The binder covered a surface of a YbjN domain-containing protein from Sphingomonadales made up mostly of β-strands and their adjoining loops. Aromatic, aliphatic and polar side chains lined the strands, along with arginines, and acidic residues occurred in both strands and loops.

Target sequence: MMKRLILVGAAALSCAGGAQAQTVTAQNPQGMLNAITAAGYEATLSTDSAGDPMIDTELGGYRVNVLFYGCDETSHTGCDSVQLSTGFDRKTPMDPARALHIAREWRFLAVSLDDEGDPYLRWDIMTGSGIPQSVFMTALRRYGETLGDAGEIIFEDE

The starting design was a 66-residue minibinder: QKFQFSQAEAAVILEVYDELRAASDGGEVSLSDVVRELRARGVEIDTNRELRLFLEAERGAKFTDA

The two are predicted to dock like this:
Amino acid sequence: MMKRLILVGAAALSCAGGAQAQTVTAQNPQGMLNAITAAGYEATLSTDSAGDPMIDTELGGYRVNVLFYGCDETSHTGCDSVQLSTGFDRKTPMDPARALHIAREWRFLAVSLDDEGDPYLRWDIMTGSGIPQSVFMTALRRYGETLGDAGEIIFEDE
Amino acid sequence: QKFQFSQAEAAVILEVYDELRAASDGGEVSLSDVVRELRARGVEIDTNRELRLFLEAERGAKFTDA
């Protein structure tokens, strides 16, 4: 005896729609700022020296710049990505082998040394026209956690 | 790569440098003095190299200690 499979599909009672996930995009710097501050971080939206948007915040106990890239060169709008960036001013150059050890040890940031051997910890996030706010905020939180850990050892060999 | 300071911070950096240069003998300025004055005005710079490169580009700055 074959039972009829009568699944009552999702009813028309969903006409209000499900909750819409918030998105974040470098095309909307104020929206990105709002996402960061809503998560409880102090942050300020400003303009960088090239005229593009930038956000200053504090993550993992360090000042972090959110640098906007892919912007229209004339209007300084329509940016498609950001870079989280923190530099550390050392008295002595960091040994490149030490920088490579940091790069191997942790995820969610990349390490480089400038010409004076100062380390920069950076992470690029493509947003295009939008990514889920939860994805962006997870990337930012992971960067901050890792930044805090790396920051504890940046000066140990000085 | 971008300089990691705002237009407002850049303006203060230039003002501080111009003041110290005007008070200098021979036009060379101490980069350490620039950093100290910026901190007194609430401007923090990630690295001294970034500050020096900016001032070299914008003013042709010469430093006694860099």
């Amino acid at each position: 005896m074959m039972k009829r499979l009568i699944l009552v599909g999702a009813a028309a009672l969903s006409c209000a729609g499900g909750a819409q996930a918030q998105t974040v995009t470098a095309q909307n710097p104020q929206g990105m700022l709002n996402a960061i501050t809503a998560a409880g971080y102090e942050a300020t939206l400003s303009t960088d020296s090239a005229g593009d948007p930038m956000i200053d915040t504090e993550l993992g106990g360090y000042r972090v710049n959110v640098l906007f890239y892919g912007c229209d060169e004339t209007s300084h709008t329509g940016c498609d990505s950001v870079q989280l960036s923190t530099g550390f001013d050392r008295k002595t150059p960091m040994d490149p082998a030490r920088a490579l050890h940091i790069a191997r040890e942790w995820r969610f940031l990349a390490v480089s040394l400038d010409d004076e051997g100062d380390p920069y910890l950076r992470w690029d996030i493509m947003t295009g026209s939008g990514i889920p706010q939860s994805v962006f905020m997870t990337a930012l939180r992971r960067y901050g956690e890792t930044l805090g850990d790396a920051g504890e050892i940046i000066f140990e060999d000085e | 790569q971008k300089f990691q300071f705002s237009q407002a911070e850049a303006a203060v950096i230039l003002e501080v440098y111009d003041e110290l240069r005007a008070a200098s003998d021979g036009g060379e300025v101490s980069l350490s003095d620039v950093v100290r004055e910026l901190r007194a005005r609430g401007v923090e710079i990630d690295t001294n190299r970034e500050l020096r490169l900016f001032l070299e580009a914008e003013r042709g700055a010469k430093f006694t200690d860099a």

The binder met the target through its N-terminal loop, the start of helix 1, and the loop leading into helix 3 together with that helix's first turns. All structures and binding effects described here were computed, and none was observed experimentally. Each mutant was built from and compared with the working design, the best one up to that point.

## Mutant 1: Q4K

Predicted binding after Q4K was weaker. Binder Q4, in the N-terminal loop, had hydrogen bonded to target N65, S85 and R122, rested against L67 and Y120, and reached R63 through its backbone. The mutant could not be placed reliably on the target. A positive charge near the target's arginines may have been unfavorable, and Q4 was retained.

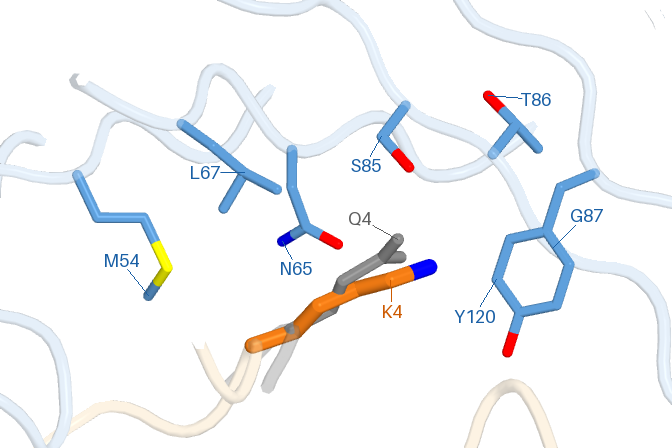
Q4K near target N65, L67, S85 and Y120, with the old side chain in gray, the new one in orange and target residues in blue. Dashes in these pictures mark polar contacts in a single prediction; the text follows the consensus of the predictions, so the two can differ.

## Mutant 2: S6E, Q7R, R52L

When S6E, Q7R and R52L were modeled, the complex was strongly destabilized, and no dependable binding mode emerged. Binder S6 had only grazed the target, Q7 in helix 1 had made a backbone-to-backbone hydrogen bond with target T47, and R52 in helix 3 had formed a salt bridge with target E116. Leucine could not replace that bridge, and glutamate at position 6 may have been repelled by nearby target D48 and D56. The individual effects were not separable.

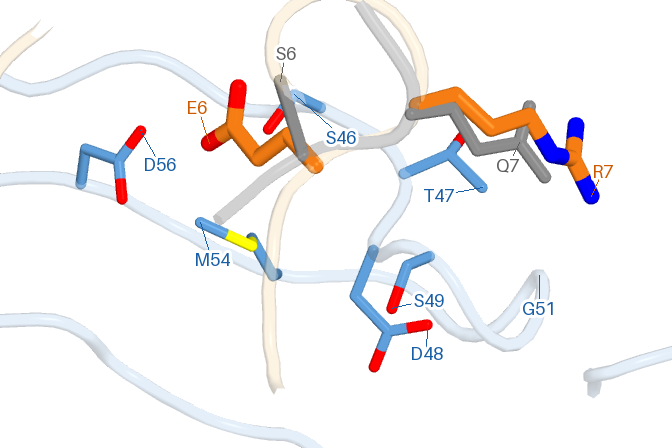
S6E and Q7R, overlaid on the earlier design's pose, near target S46, T47, D48 and M54.

## Mutant 3: K2L, E44N, T47G

Introduced together, K2L, E44N and T47G were a large setback for predicted binding. Binder K2 had formed salt bridges with target D48 and D52 while lying against L67 and Y69. In the loop before helix 3, binder E44 had made a backbone hydrogen bond to target R63, and binder T47 had contacted target G87, D89 and D118 and hydrogen bonded to Y120. The mutant's position on the target was uncertain, possibly because both ends of the interface lost side-chain contacts at once.

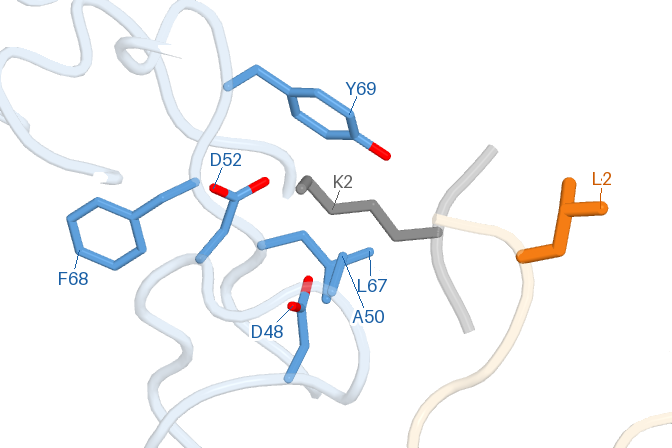
K2L beside target D48, D52, L67 and Y69.

## Mutant 4: K2Y, Q7N, I45Q

With K2Y, Q7N and I45Q, the binder fell far short of the working design in the prediction and adopted no well-defined pose. Binder I45 had only brushed target R63, and asparagine could in principle preserve the backbone bond at position 7. Tyrosine, however, could not reproduce the salt bridges of binder K2 with target D48 and D52, making K2Y a plausible but unproven cause. The starting design remained the working design.

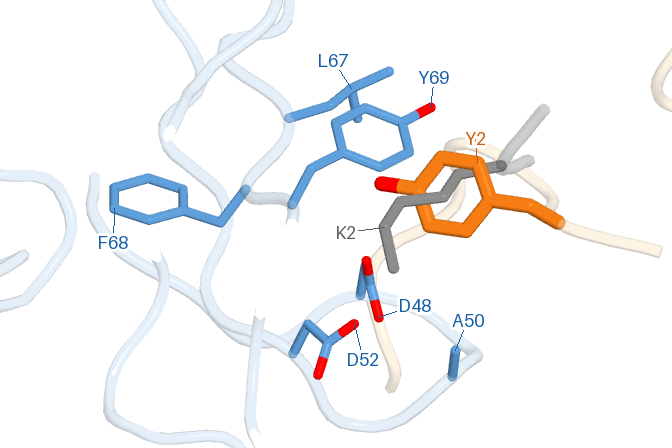
K2Y, overlaid on the earlier design's pose, among target D48, D52, L67 and Y69.

## Mutant 5: N48R

The binder was changed by N48R, and predicted binding was enhanced. At the start of helix 3, both the old and new residues lay against target D89 and made a backbone hydrogen bond to it, so the contacts alone did not explain the gain. A positive charge beside this acidic loop residue may have improved the electrostatic match. N48R was carried forward.

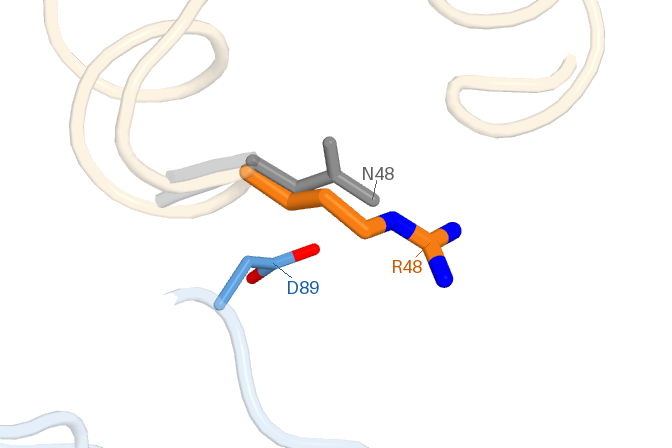
N48R next to target D89.

## Mutant 6: Q4N, Q7Y

After Q4N and Q7Y, the binder was expected to bind more tightly. The shorter N4 kept the bonds to target R63 and S85 and lay against N65, but gave up L67, Y120 and R122. Binder Y7 kept only the backbone bond to target T47, losing the glutamine's contact with that residue and its bond to the D48 backbone. Meanwhile, binder E50 in helix 3 settled against target Y120 and hydrogen bonded to it, perhaps using room vacated by Q4. Both changes were kept, although neither could be credited alone.

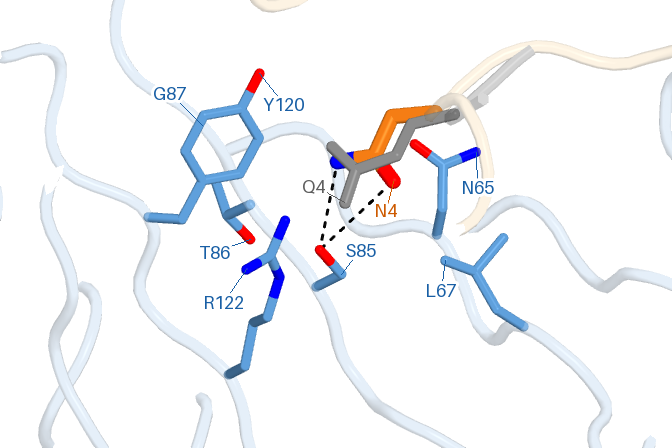
Q4N near target N65, S85, Y120 and R122.

## Mutant 7: S6T

Predicted binding after S6T was much weaker. Binder S6 had skimmed target residues 46 to 49 and M54, whereas T6 pressed against target S46. The binder's N-terminus also rearranged: Q1 lost its contacts with target Y69 and R122, and K2 gave up a backbone bond to Y69 while gaining a bond to the F68 backbone. The added methyl group may have displaced the loop in this particular design, and S6 was retained.

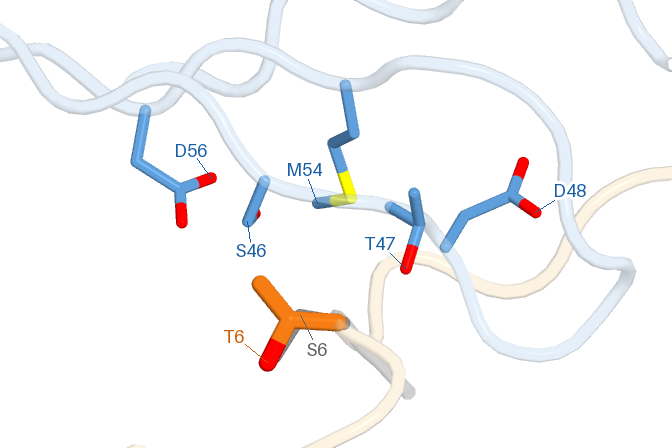
S6T beside target S46, T47, D48 and M54.

## Mutant 8: Y7A, D46F, L51V

When Y7A, D46F and L51V were modeled, the complex was stabilized. Binder D46, in the loop before helix 3, had formed a salt bridge with target R63 and contacted G87. F46 instead spread across target R63, N65, S85, T86 and G87 and made a backbone-to-backbone hydrogen bond with D89. The small side chains along that strand probably left room for a flat ring.

Binder A7 preserved the backbone bond to target T47, and position 51 had no persistent target contact before or after. Binder N4 lost its contacts with target R63 and N65, and binder R49 no longer lay against target D115. D46F was the likeliest contributor, though it was not tested alone, and all three changes entered the working design.

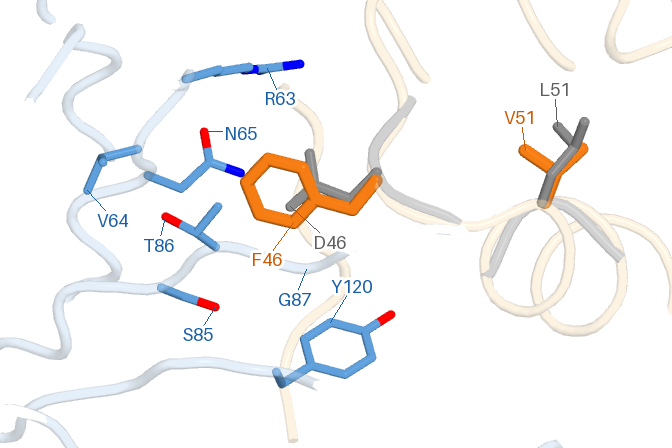
D46F and L51V, with target R63, N65, S85, T86 and G87.

## Mutant 9: Q1I, F46R

Introduced into this binder, Q1I and F46R were a setback for predicted binding. Binder I1 lost the glutamine's hydrogen bond to target Y69. R46 kept the backbone bond to target D89 and hydrogen bonded to N65, but it no longer covered S85 and T86, and it placed a positive charge close to target R63. Repulsion and reduced coverage could account for the decline, although Q1I may also have contributed.

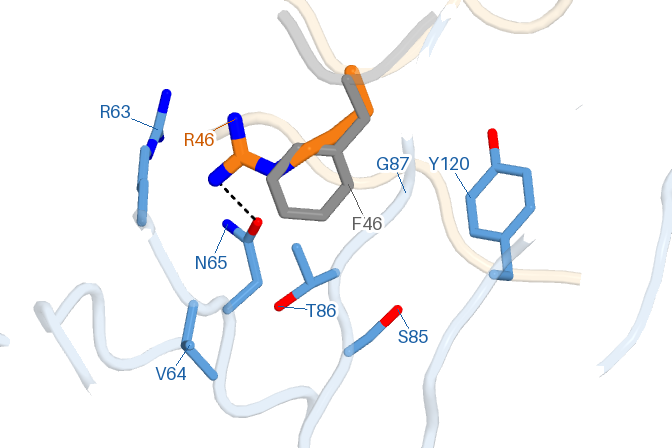
F46R over target R63, N65, S85, T86 and G87.

## Mutant 10: A7V, E9Q, A10V

With A7V, E9Q and A10V in helix 1, the binder performed about like the working design in the prediction. V7 kept the backbone bond to target T47 and added side-chain contact with it, while V10, like the alanine, hardly reached target S49. Q9 lost the salt bridge to target R63, but binder E44 formed one instead, and binder F5 gained a backbone bond to target S49. These exchanges may have offset one another, and the changes were not adopted.

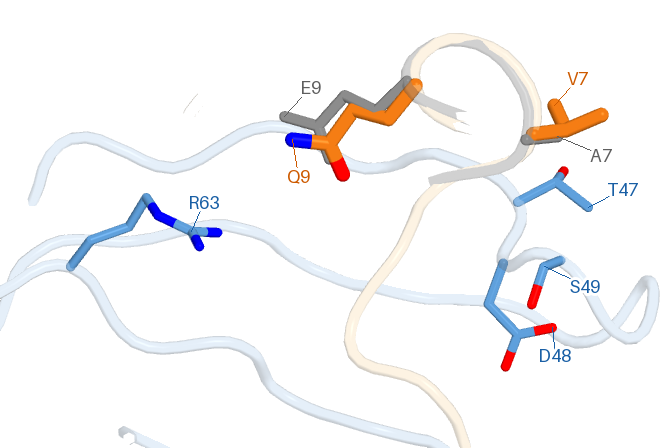
A7V and E9Q near target T47, D48, S49 and R63.

## Mutant 11: E9Y, R49Q

The binder was changed by E9Y and R49Q, and predicted binding was severely impaired. Binder Y9 lost the salt bridge to target R63, and binder E44 lost its backbone bond to that residue. In helix 3, R49 had bridged to target D115 and lain against D114 and E116, whereas Q49 scarcely reached this acidic stretch. Since mutant 10 had tolerated losing the E9 bridge, R49Q was the stronger suspect, though the bulky tyrosine could not be excluded.

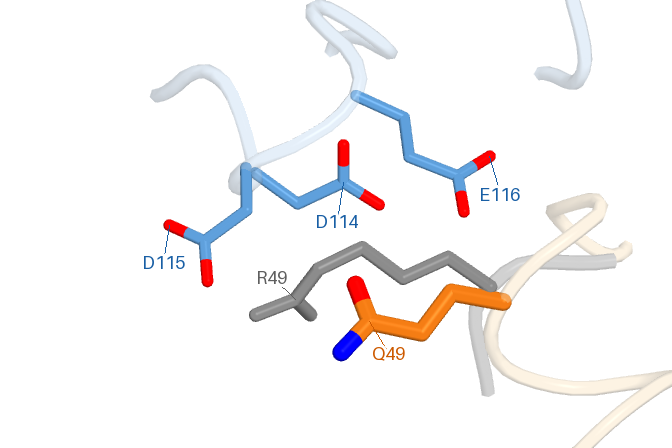
R49Q facing target D114, D115 and E116.

## Mutant 12: K2D, R48K

After K2D and R48K, the binder was expected to bind far more loosely, and its placement became unreliable. K2D put a negative charge where the lysine had paired with target D48 and D52, probably turning attraction into repulsion. R48K conserved the positive charge beside target D89 and was chemically the milder change, but its effect was not isolated.

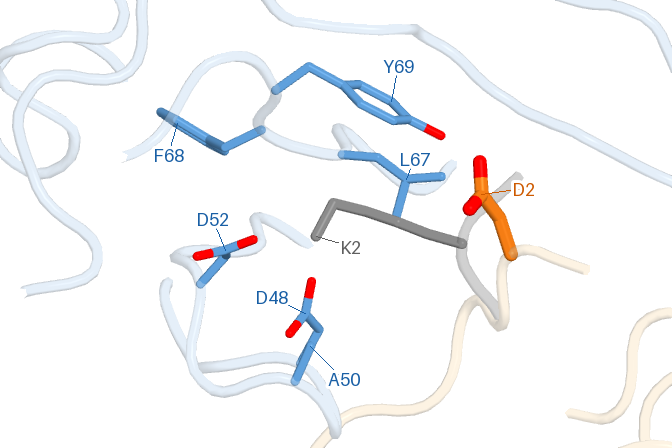
K2D, overlaid on the earlier design's pose, near target D48, D52, L67 and Y69.

## Mutant 13: E50D

Predicted binding after E50D was weaker. Binder E50 had rested against target Y120 and hydrogen bonded to it, while D50 made only marginal contact. Binder F46 also lost contact with target S85. Aspartate has the same charge but is one methylene shorter, which suggested that reach mattered here, and E50 was retained.

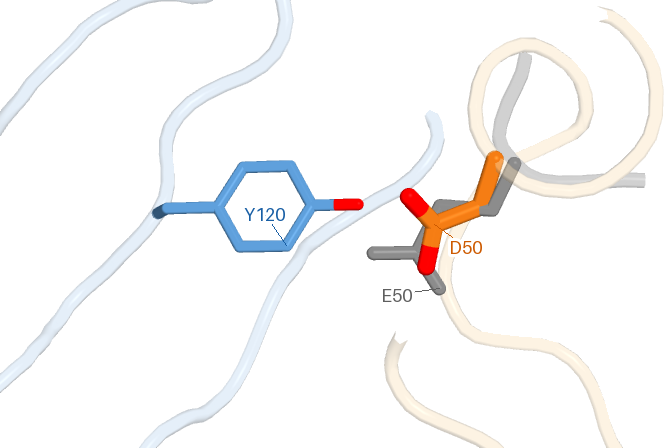
E50D beside target Y120.

## Mutant 14: S6T

When S6T was modeled in the current working design, the complex was essentially unaffected. This time binder T6 lay against target M54 rather than S46, and binder N4 regained contact with target N65. The N-terminal losses of mutant 7 did not recur, so the effect of threonine appeared to depend on the surrounding sequence, which now included A7, F46 and V51. The change was not adopted.

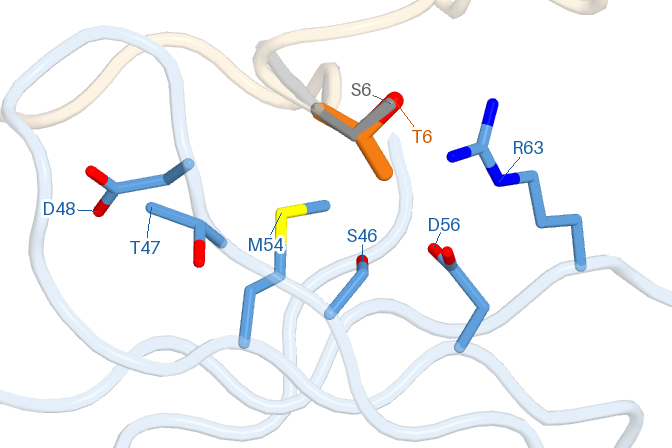
S6T near target S46, M54 and D56.

## Mutant 15: S6K, R39E, R48M

Introduced together, S6K, R39E and R48M were a setback for predicted binding. Binder K6 gained a salt bridge with target D56 and contacts with S46 and M54. However, binder R39 in helix 2 had bridged to target D89, and E39 made no lasting contact, while M48 kept only its backbone bond to D89. Binder E44 again replaced E9 as the salt-bridge partner of target R63. Removing both arginines near D89 may have outweighed any benefit from K6.

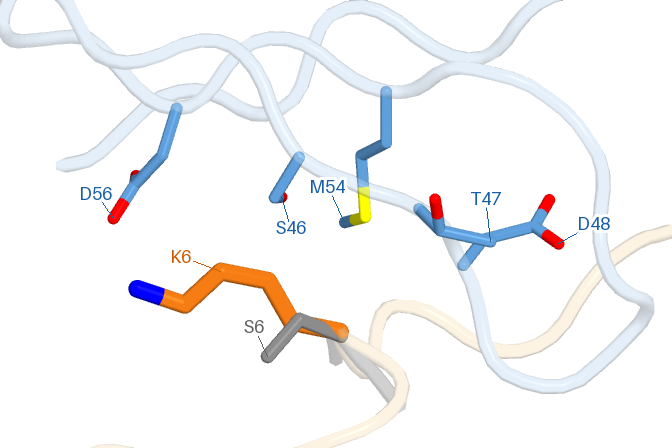
S6K among target S46, M54 and D56.

## Mutant 16: A7G, R39L, R48N

With A7G, R39L and R48N, the binder greatly underperformed the working design in the prediction, and no trustworthy pose was obtained. The changes removed the R39 salt bridge to target D89 and reversed the favorable N48R, again leaving D89 without either arginine. Glycine may also have loosened the start of helix 1, where binder A7 had bonded to the backbone of target T47.

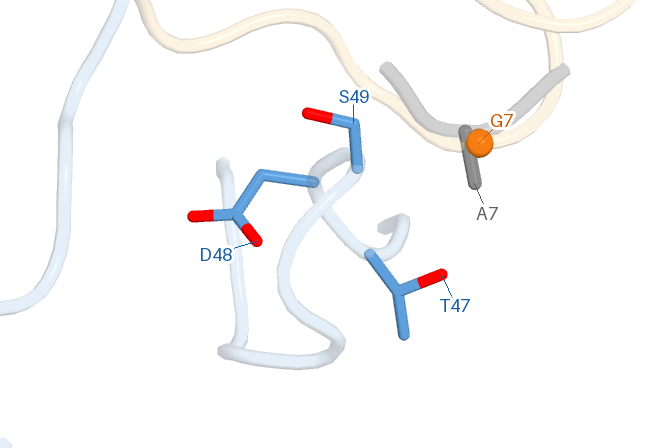
A7G, overlaid on the earlier design's pose, beside target T47, D48 and S49.

## Mutant 17: E50Q

The binder was changed by E50Q, with little net effect on predicted binding. Like the glutamate, binder Q50 lay against target Y120 and hydrogen bonded to it. Together with E50D, this suggested that length and hydrogen bonding mattered more than charge. Binder F46 lost contact with target S85 here too, so that loss alone was unlikely to explain the E50D result. The working design kept E50.

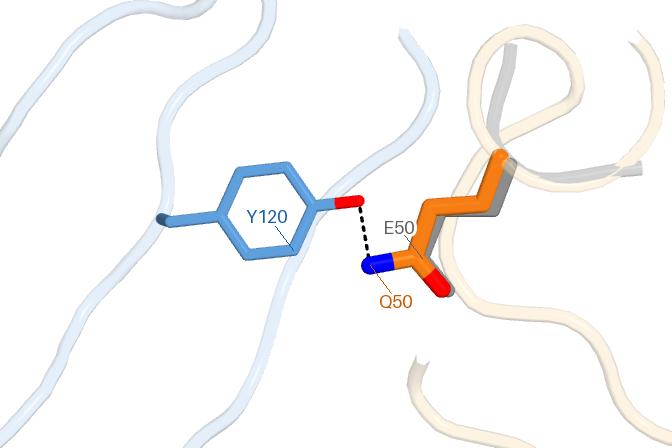
E50Q beside target Y120.

## Mutant 18: R39L

After R39L, the binder was expected to bind much more loosely. Binder L39 lost the salt bridge to target D89 and found no steady replacement, and binder F46 slipped away from target S85. This single change supported an important role for R39, which was retained. The lost bridge did not fully explain the size of the effect, since mutant 15 had also lacked it and declined less, perhaps helped by its other changes.

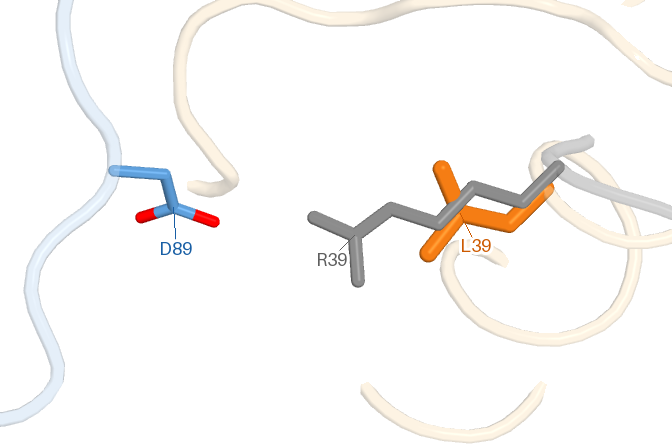
R39L near target D89.

## Mutant 19: N4G

Predicted binding after N4G was stronger. Binder N4 had hydrogen bonded to target N65 and S85, whereas G4 made only a backbone bond to target R63. Binder F46 also gained contact with target Y120. Removing the side chain may have let the loop and the aromatic ring settle more closely, a reading consistent with the gain that accompanied Q4N and the loss with the long, charged lysine. N4G was kept.

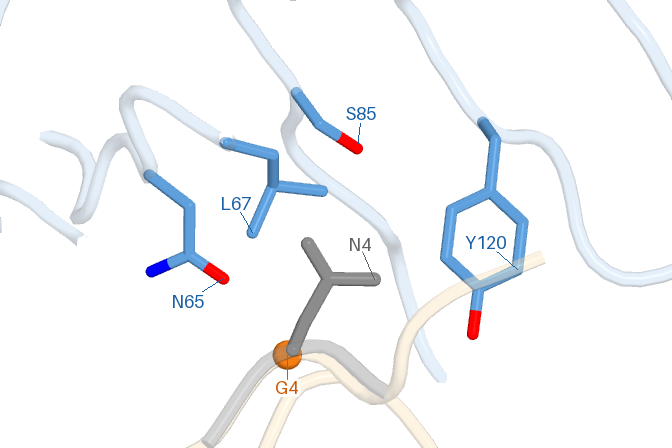
N4G near target N65, L67, S85 and Y120.

## The final design and what the target favors

Mutant 19 was the best design overall. It differed from the start by Q4G, Q7A, D46F, N48R and L51V, was predicted to bind far better, and had a confidently modeled interface.

Final sequence: QKFGFSAAEAAVILEVYDELRAASDGGEVSLSDVVRELRARGVEIFTRREVRLFLEAERGAKFTDA

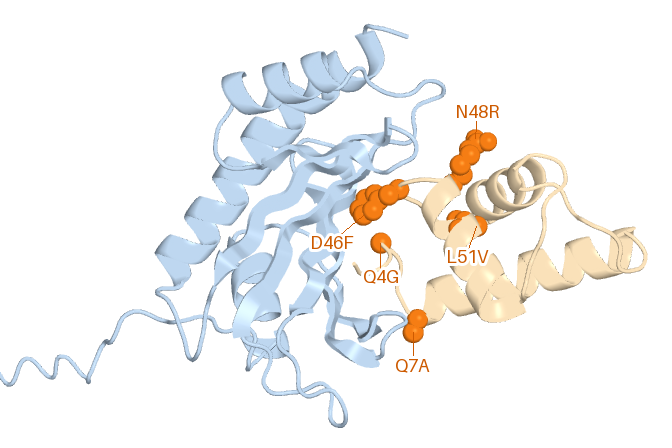
The whole final complex, with the target in pale blue, the binder in pale orange and side chains that differ from the start as orange spheres.

The predictions favored positive side chains facing the target's acidic patches. Binder R39 and R48 both formed salt bridges with target D89 in the final model, and each was supported by a single-change mutant. Binder K2 paired with target D48 and D52, R49 with D115, and R52 with E116. Every mutant replacing one of those three fared much worse, although always alongside other changes.

Over the central strands, the predictions favored an aromatic ring at binder position 46, covering target R63, N65 and S85 to G87, with glycine at position 4. Target Y120 was met by binder T47 and by a polar side chain long enough to reach from position 50, either glutamate or glutamine. Position 7 contributed mainly a backbone bond to target T47 and accommodated varied side chains, while the E9 bridge to target R63 appeared replaceable.

The predictions argued against removing positive charge near the acidic patches, placing lysine at position 4, or shortening position 50. Arginine at position 46, beside target R63, also appeared unfavorable, and threonine at position 6 was at best neutral.